User: A histidine on a helix of Mini-ribonuclease 3, from Paenibacillaceae, lies where two helices of an 87-residue minibinder meet this target.

The target is: MKEILKASRSTFEMNRKVELIPPLALAYIGDSVYELFIRHCLLTRPNLKPHHLQKQAVSYVSATAQAAALTRLMPHLTETEQDVVRRGRNAKSGTIPKSATVSDYRHSTALEALIGHLYLSDEHDRLVEIMRYIIEEDEE

The starting binder is: SREELIDFTLEGFRAILRIHRLLAKGRYDEALEVIRAYRAAQAAAEAAEADDDDEDEKEIRRNTREYMSEYLKDAIEYINEEKKKQQ

Structure prediction before any mutation:
């Protein structure tokens, strides 16, 4: 809890325009917000003990899982949100590995950039709506 | 119902998002109001809950309330420490 509060304040100035923030920086914040969301949702699972939550959270925040979630989410995004996703997917990160996981990493970065964008834009209701869609799709 | 439990869980998450952003902006009194409003809404909801909910639903609500109680306590402590620095 306290680490997220401190990281948010120390990472970005409050009056910085969100559309000027690079996609990899958006993804940096979005990674923390998404992990908080997954941990919060795991508390709602019956019969889970607190010491098991950390292990299960790792399986939900994997690049493969995030890429799958983004693929299902894309048709439900606004044009502005799809633009953020495209910027995140296309962000320069240096040499690209020659593995199937490269696509998953790019998609996971794109999902995290979208989440970071909505969080920093204070689009809280929309962010919750997207999160609801993710958890409902996973459980069908 | 499962939809009611999802709504309940997401209300906690929404409150956390609002509080985080207000704290990051230094809007401490507004964050305290969000905390107060969330606690009041949860107390009213708990008083209205049916006794015949199944045990899994009761456990989920209990776990969520315990988690939120710890988060809100940490947020209040953070606010108090930040206000102290301004004096």
């Amino acid at each position: 809890m306290k680490e997220i509060l401190k990281a948010s304040r120390s990472t970005f100035e409050m009056n910085r325009k969100v559309e000027l923030i690079p996609p990899l920086a958006l993804a940096y914040i979005g990674d923390s917000v998404y992990e908080l969301f997954i941990r919060h949702c795991l508390l709602t699972r019956p019969n889970l003990k607190p010491h098991h939550l950390q292990k299960q959270a790792v399986s939900y925040v994997s690049a493969t899982a995030q890429a799958a979630a983004l693929t299902r989410l894309m048709p439900h995004l606004t044009e502005t949100e799809q633009d953020v996703v495209r910027r995140g997917r296309n962000a320069k990160s240096g040499t690209i590995p020659k593995s199937a996981t490269v696509s998953d990493y790019r998609h996971s970065t794109a999902l995290e950039a979208l989440i970071g964008h909505l969080y920093l834009s204070d689009e809280h209701d929309r962010l919750v709506e997207i999160m609801r869609y993710i958890i409902e799709e996973d459980e069908e | 119902s499962r939809e009611e439990l999802i709504d309940f869980t997401l209300e906690g998450f929404r409150a956390i998002l609002r509080i985080h952003r207000l704290l990051a902006k230094g809007r401490y009194d507004e964050a305290l109001e969000v905390i107060r409003a969330y606690r009041a809404a949860q107390a009213a909801a708990e008083a209205a809950e049916a006794d015949d909910d199944d045990e899994d639903e009761k456990e989920i609500r209990r776990n969520t309330r315990e988690y939120m109680s710890e988060y809100l306590k940490d947020a209040i402590e953070y606010i108090n420490e930040e206000k102290k620095k301004q004096q």

How do they fit together?

Advisor: Every structure and outcome here is a computed prediction, untested by experiment. That histidine, target H40, meets binder T9 and F13 from the first helix and Y67 from the third. Along the first helix, binder L10 rests against target F37, V128 and R132, and binder L17 against target Y119, H124 and L127, with salt bridges alongside.

User: Substitutions always refer to the binder. Can H20Y be regarded as beneficial for engaging the target?

Advisor: Yes, it is predicted to be beneficial, and it becomes the best design so far. In the first helix, the histidine touches target I4 and L5; tyrosine keeps both and also reaches M1. The larger ring probably covers more of this nonpolar patch at the target's N-terminus.

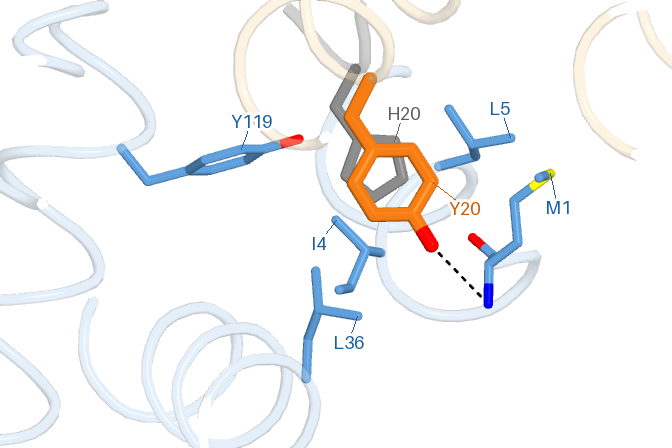
H20Y near target M1, I4 and L5, with the old side chain gray, the new one orange and target residues blue. Only one of the repeated predictions is pictured each time, with dashes for its possible hydrogen bonds; only those that persist from model to model count as bonds in the text.

User: Is the L17Q variant a stronger binder than the best design so far, or a weaker one?

Advisor: A far weaker one, by prediction, so leucine stays. It lies against target Y119, H124 and L127, whereas with glutamine the binder cannot be placed reliably. A polar amide is probably costly to bury among those side chains.

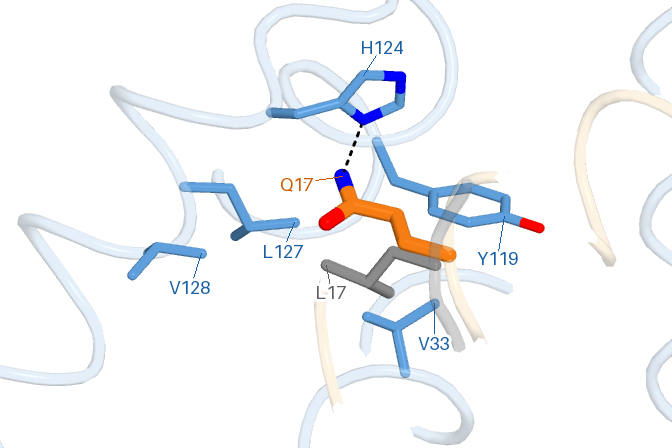
L17Q beside target Y119, H124 and L127.

User: Is binding better after L10F+I60P, or not?

Advisor: Not better. Predicted binding is worse, and the pair is dropped. Phenylalanine keeps leucine's contacts with target V128 and R132 but trades I135 for F37 and C41. In the third helix, isoleucine only grazes target T44 and R45, while proline rests on T44 and P46. The ring may crowd its site, or proline may strain the helix; this variant cannot separate the two.

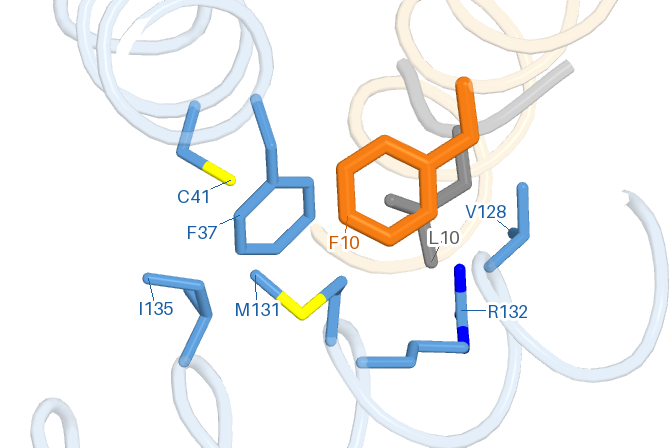
L10F among target F37, C41, V128, R132 and I135.

User: Does I6Q benefit engagement of the target?

Advisor: No, it is predicted to be detrimental and is not kept. This first-helix isoleucine sits against target I135, while glutamine only brushes R132, E136 and E139. New contacts elsewhere with target T44 and P46 apparently do not make up for losing a nonpolar pairing.

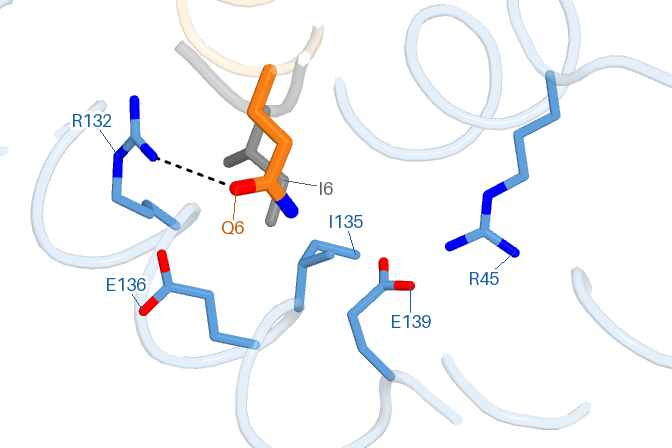
I6Q near target R132, I135, E136 and E139.

User: Which better describes I16L+D56E, a stronger binder or a weaker one?

Advisor: A stronger binder, as modelled, and both substitutions carry forward. Isoleucine 16 hardly reaches target L36 and H40, whereas leucine settles against L36. In the third helix, aspartate has no lasting partner, but the longer glutamate reaches target P46. Binder Y20 loses target L5. Improved reach at either substituted position could explain the gain.

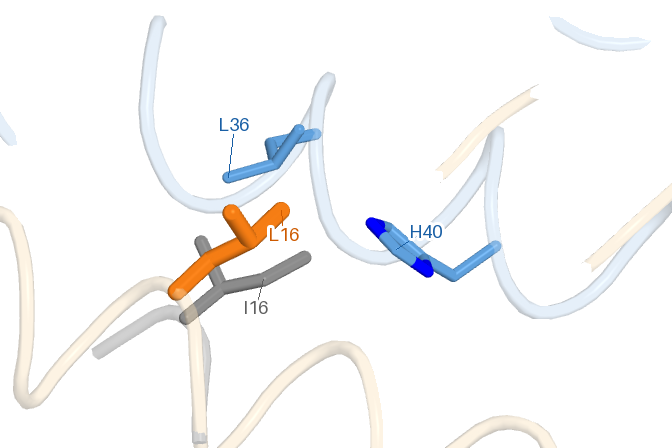
I16L beside target L36 and H40.

User: Is binding better after A24L, or not?

Advisor: No, it is predicted to be far worse, so alanine stays. Late in the first helix, alanine fits against target S8 and R9. Leucine adds target F12, but binder R2 loses its packing with target E139, as does binder R18 with target H124. Extra bulk in a tight spot may shift the whole helix.

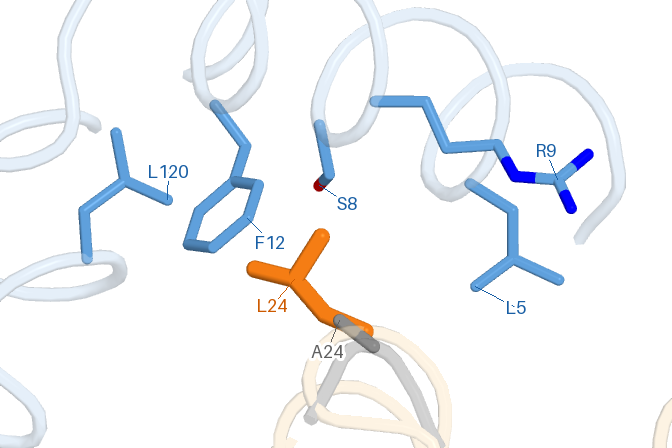
A24L facing target S8, R9 and F12.

User: Can L17G be considered beneficial?

Advisor: No, the prediction is strongly detrimental, and it is discarded. Leucine's fit against target Y119, H124 and L127 gives way to an uncertain binding arrangement. Glycine removes the nonpolar side chain and tends to loosen helices, and both effects may matter.

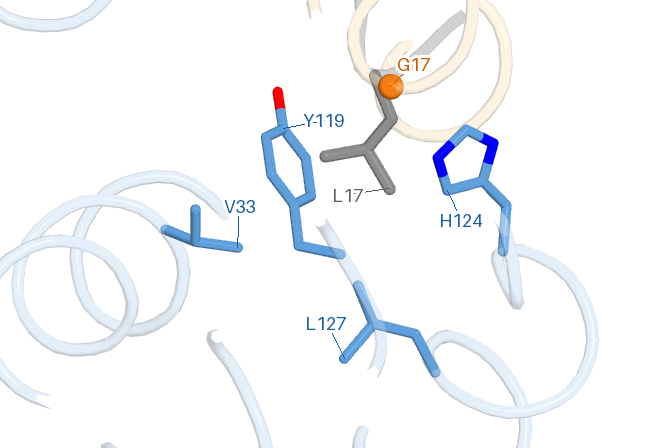
L17G near target V33, Y119, H124 and L127.

User: Does L10P make a stronger binder or a weaker one?

Advisor: A much weaker one is expected, so leucine remains. It nestles against target F37, V128 and R132, while the proline variant has no trustworthy docking position. Proline lacks the backbone hydrogen that a helix needs for its hydrogen bonds, so it probably distorts the main binding helix.

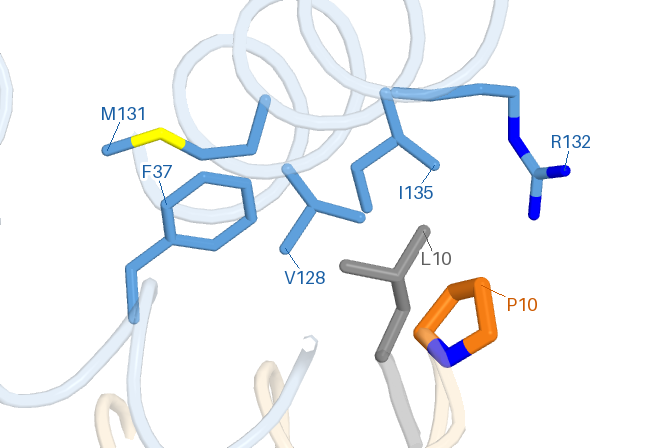
L10P overlaid on the earlier design's pose, near target F37, V128 and R132.

User: Does binding improve with A37E, or not?

Advisor: Predicted binding is essentially unchanged, and the substitution is not kept. The position lies in the binder's second helix, where neither alanine nor glutamate makes lasting contact with the target, so the new charge presumably has little to act on.

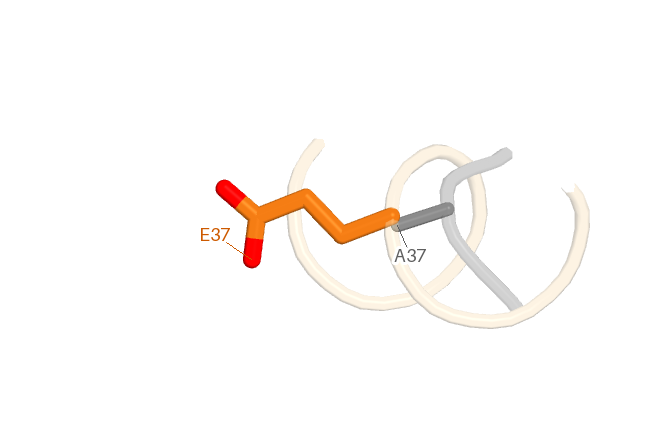
A37E, with no target residue close enough to draw.

User: Is R21K+Y67N beneficial for engaging the target?

Advisor: No, it is computed to be detrimental, and neither is retained. The first-helix arginine lies along target Y119, L120, D122 and H124, hydrogen bonds to S8 and the L120 backbone, and forms a salt bridge with D122. Lysine keeps only the D122 interactions. In the third helix, tyrosine covers target R39, H40 and L43; asparagine keeps L43 and hydrogen bonds to H40. Binder F13 also loses target H40 and M131. Reduced packing from either substitution could be responsible.

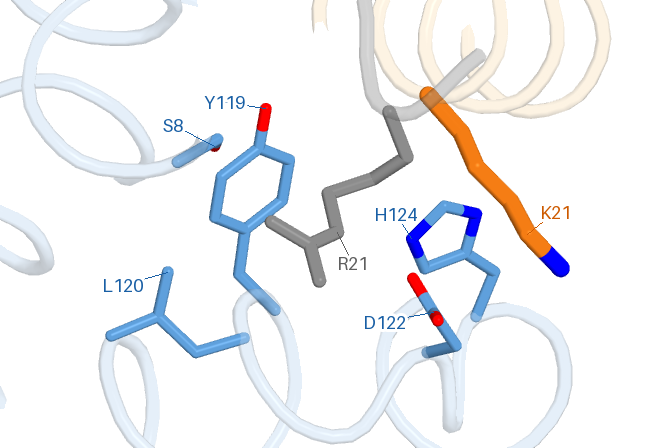
R21K beside target S8, Y119, L120, D122 and H124.

User: Is Y71E stronger or weaker than the best design so far?

Advisor: Stronger, in the prediction, and it carries forward. This third-helix tyrosine leans on target L36. Glutamate instead forms a salt bridge with target K2, as does nearby binder D74. Matching that positive charge seems to outweigh lost packing, including that with target M1.

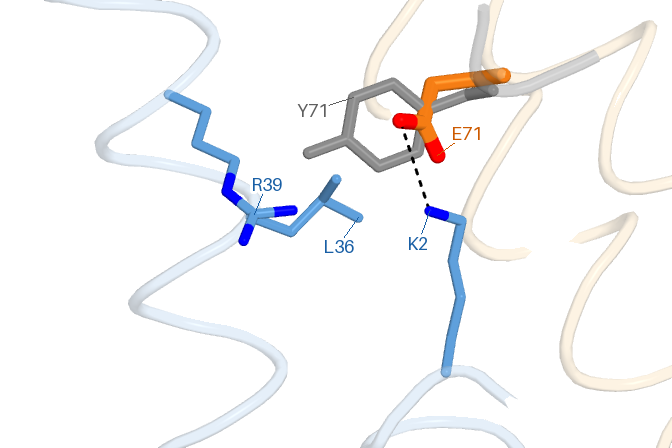
Y71E near target K2, L36 and R39.

User: Is binding better after E11F+T64I, or not?

Advisor: Better, yes, as predicted, and both join the best design so far. Binder position 11 has no stable target contact before or after. In the third helix, threonine has none either, but isoleucine meets target L43, and binder T9 gains hydrogen bonds to target H40. The new nonpolar contact is a plausible cause, though neither substitution is tested alone.

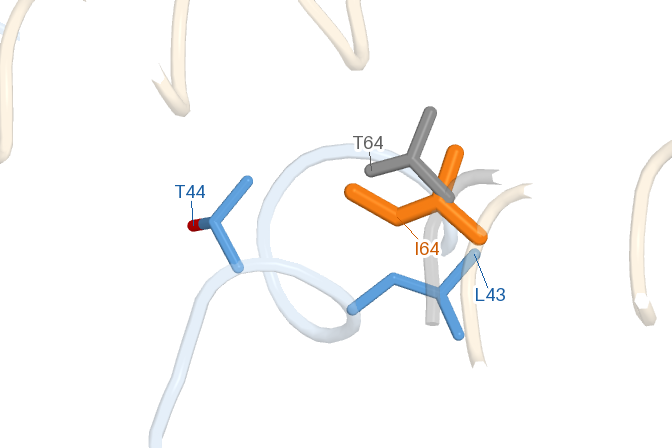
T64I beside target L43 and T44.

User: Can R2H+D7M be regarded as beneficial?

Advisor: No, it is predicted to be highly detrimental and is dropped. Early in the first helix, arginine hydrogen bonds to target T44 and pairs with E139, despite the positive R45 nearby, while aspartate pairs with target R132. With both replaced, no dependable complex emerges. Losing the salt bridges may be why, but each substitution's share is unknown.

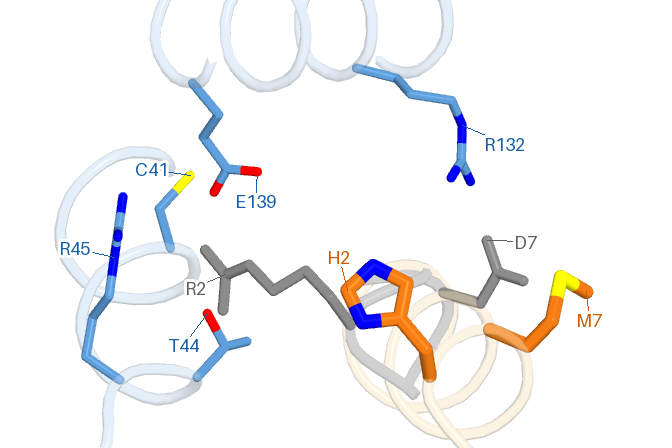
R2H+D7M overlaid on the earlier design's pose, near target T44, R45, R132 and E139.

User: Which describes D74F, a stronger binder or a weaker one?

Advisor: Neither; it is expected to bind about equally, and aspartate stays. This third-helix aspartate only skims target K2, while phenylalanine lies against K2 and L5. Binder R18 regains target H124, but binder E82 loses its salt bridge with target R9, so gains and losses may cancel.

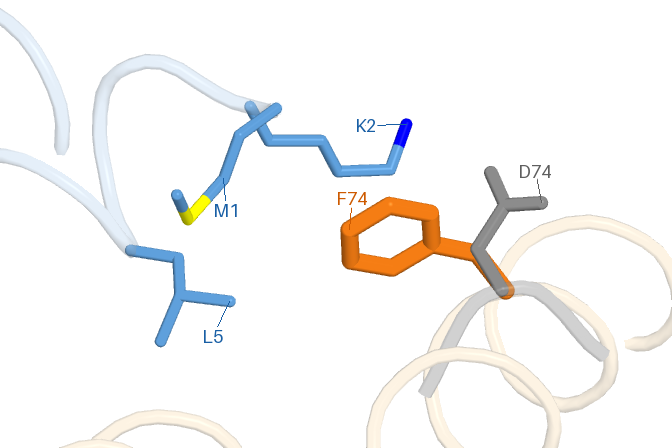
D74F near target M1, K2 and L5.

User: Is binding better with R21Y, or not?

Advisor: Not better; it is modelled as about the same, so arginine remains. Tyrosine keeps target Y119 and H124, packs against F12 and D122, and makes a backbone hydrogen bond with Y119. The contacts with target L120 go, as do the salt bridges from binder R21 and K25 to target D122, though binder R18 forms one instead. Broad packing and a neighbor's charge may compensate.

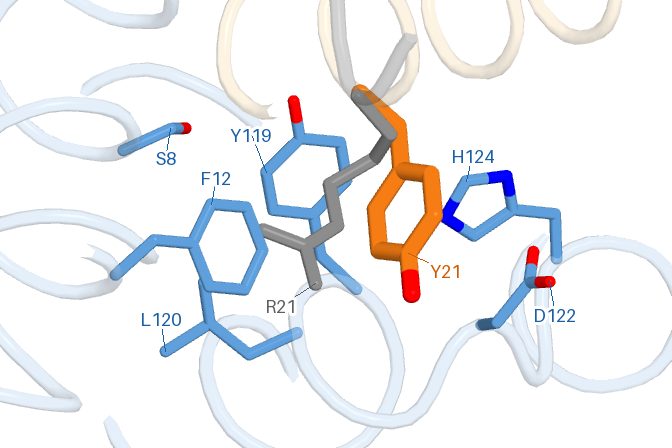
R21Y among target F12, Y119, L120, D122 and H124.

User: Does L17Y help the binder engage the target?

Advisor: No, it is predicted to hurt greatly, and leucine is retained. Tyrosine still touches target Y119, H124 and L127 and adds hydrogen bonds to the backbone of Y119 and E123, while binder R21 loses target H124. These contacts do not explain so large a drop, though the ring may be too big for the site.

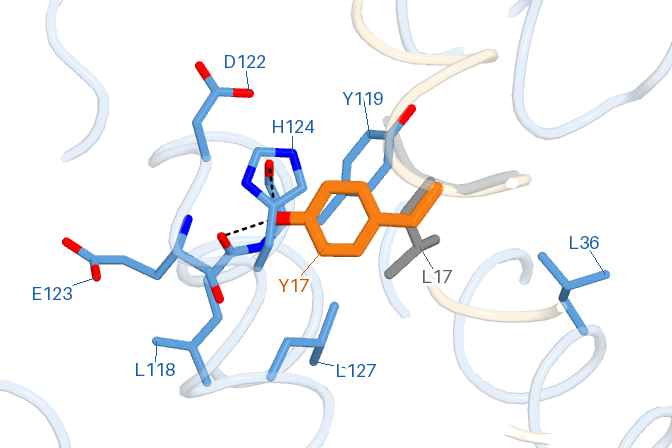
L17Y beside target Y119, E123, H124 and L127.

User: Is the D74W variant a stronger binder or a weaker one?

Advisor: Neither; predicted binding is about equivalent, and it is not adopted. Where aspartate grazes target K2, tryptophan spreads over M1, K2 and L5. As with phenylalanine, binder R18 gains target H124 and binder E82 loses its pairing with target R9. More aromatic surface here seems to bring no net benefit.

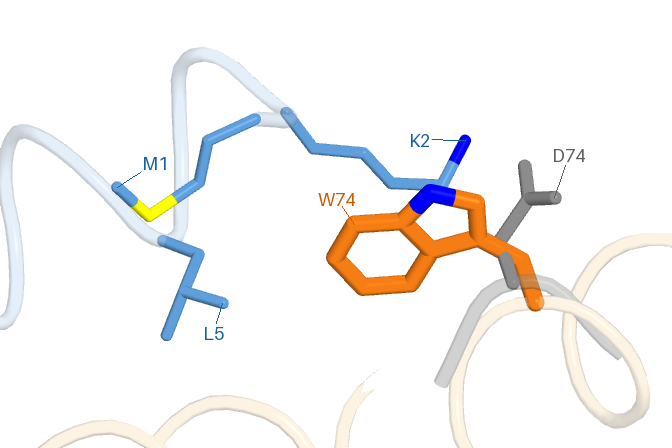
D74W beside target M1, K2 and L5.

User: Is binding better after T9P, or not?

Advisor: No, computed binding is far worse, so threonine stays. It hydrogen bonds to the side chain and backbone of target H40 and rests against H40 and T44. With proline, the binder's placement becomes unreliable, probably because the hydroxyl is gone, the first helix is disrupted, or both.

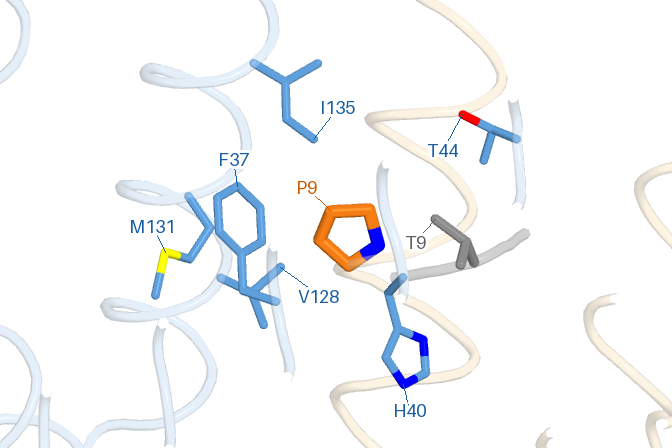
T9P overlaid on the earlier design's pose, near target F37, H40 and T44.

User: Which design is best overall?

Advisor: The one carrying E11F+I16L+H20Y+D56E+T64I+Y71E. It is predicted to bind far better than the start, with a confidently modelled interface.

Its sequence is: SREELIDFTLFGFRALLRIYRLLAKGRYDEALEVIRAYRAAQAAAEAAEADDDDEEEKEIRRNIREYMSEELKDAIEYINEEKKKQQ

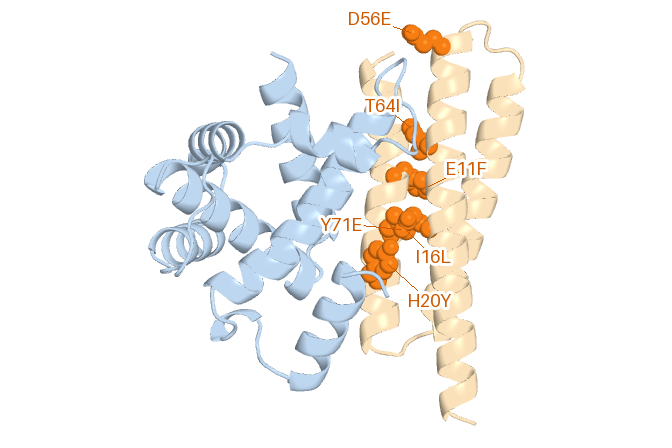
The final complex, with the target pale blue, the binder pale orange and side chains that differ from the start as orange spheres.

User: What does this target want from a binder?

Advisor: The predictions favor an unbroken first helix with well-sized nonpolar side chains: binder L10 and F13 against target F37 and V128, binder I6 against target I135, and leucine at 17 against target Y119, H124 and L127. They also favor tyrosine at binder 20 and a small residue at 24. Around these, the best design keeps binder T9 bonded to target H40, and binder R2, D7 and R14 paired with target E139, R132 and D125, respectively. Binder 21 accepts arginine or tyrosine, both of which pack broadly.

On the third helix, the predictions favor glutamate at 71, facing target K2. Binder E56 and I64, like L16 on the first helix, add packing, though each is supported only as part of a pair. Aromatics at binder 74 and glutamate at 37 offer no predicted gain. The changes to avoid are proline in the binding helix, a polar, tiny or oversized residue at 17, glutamine at 6, bulk at 24, and removing the charges at 2 and 7 together.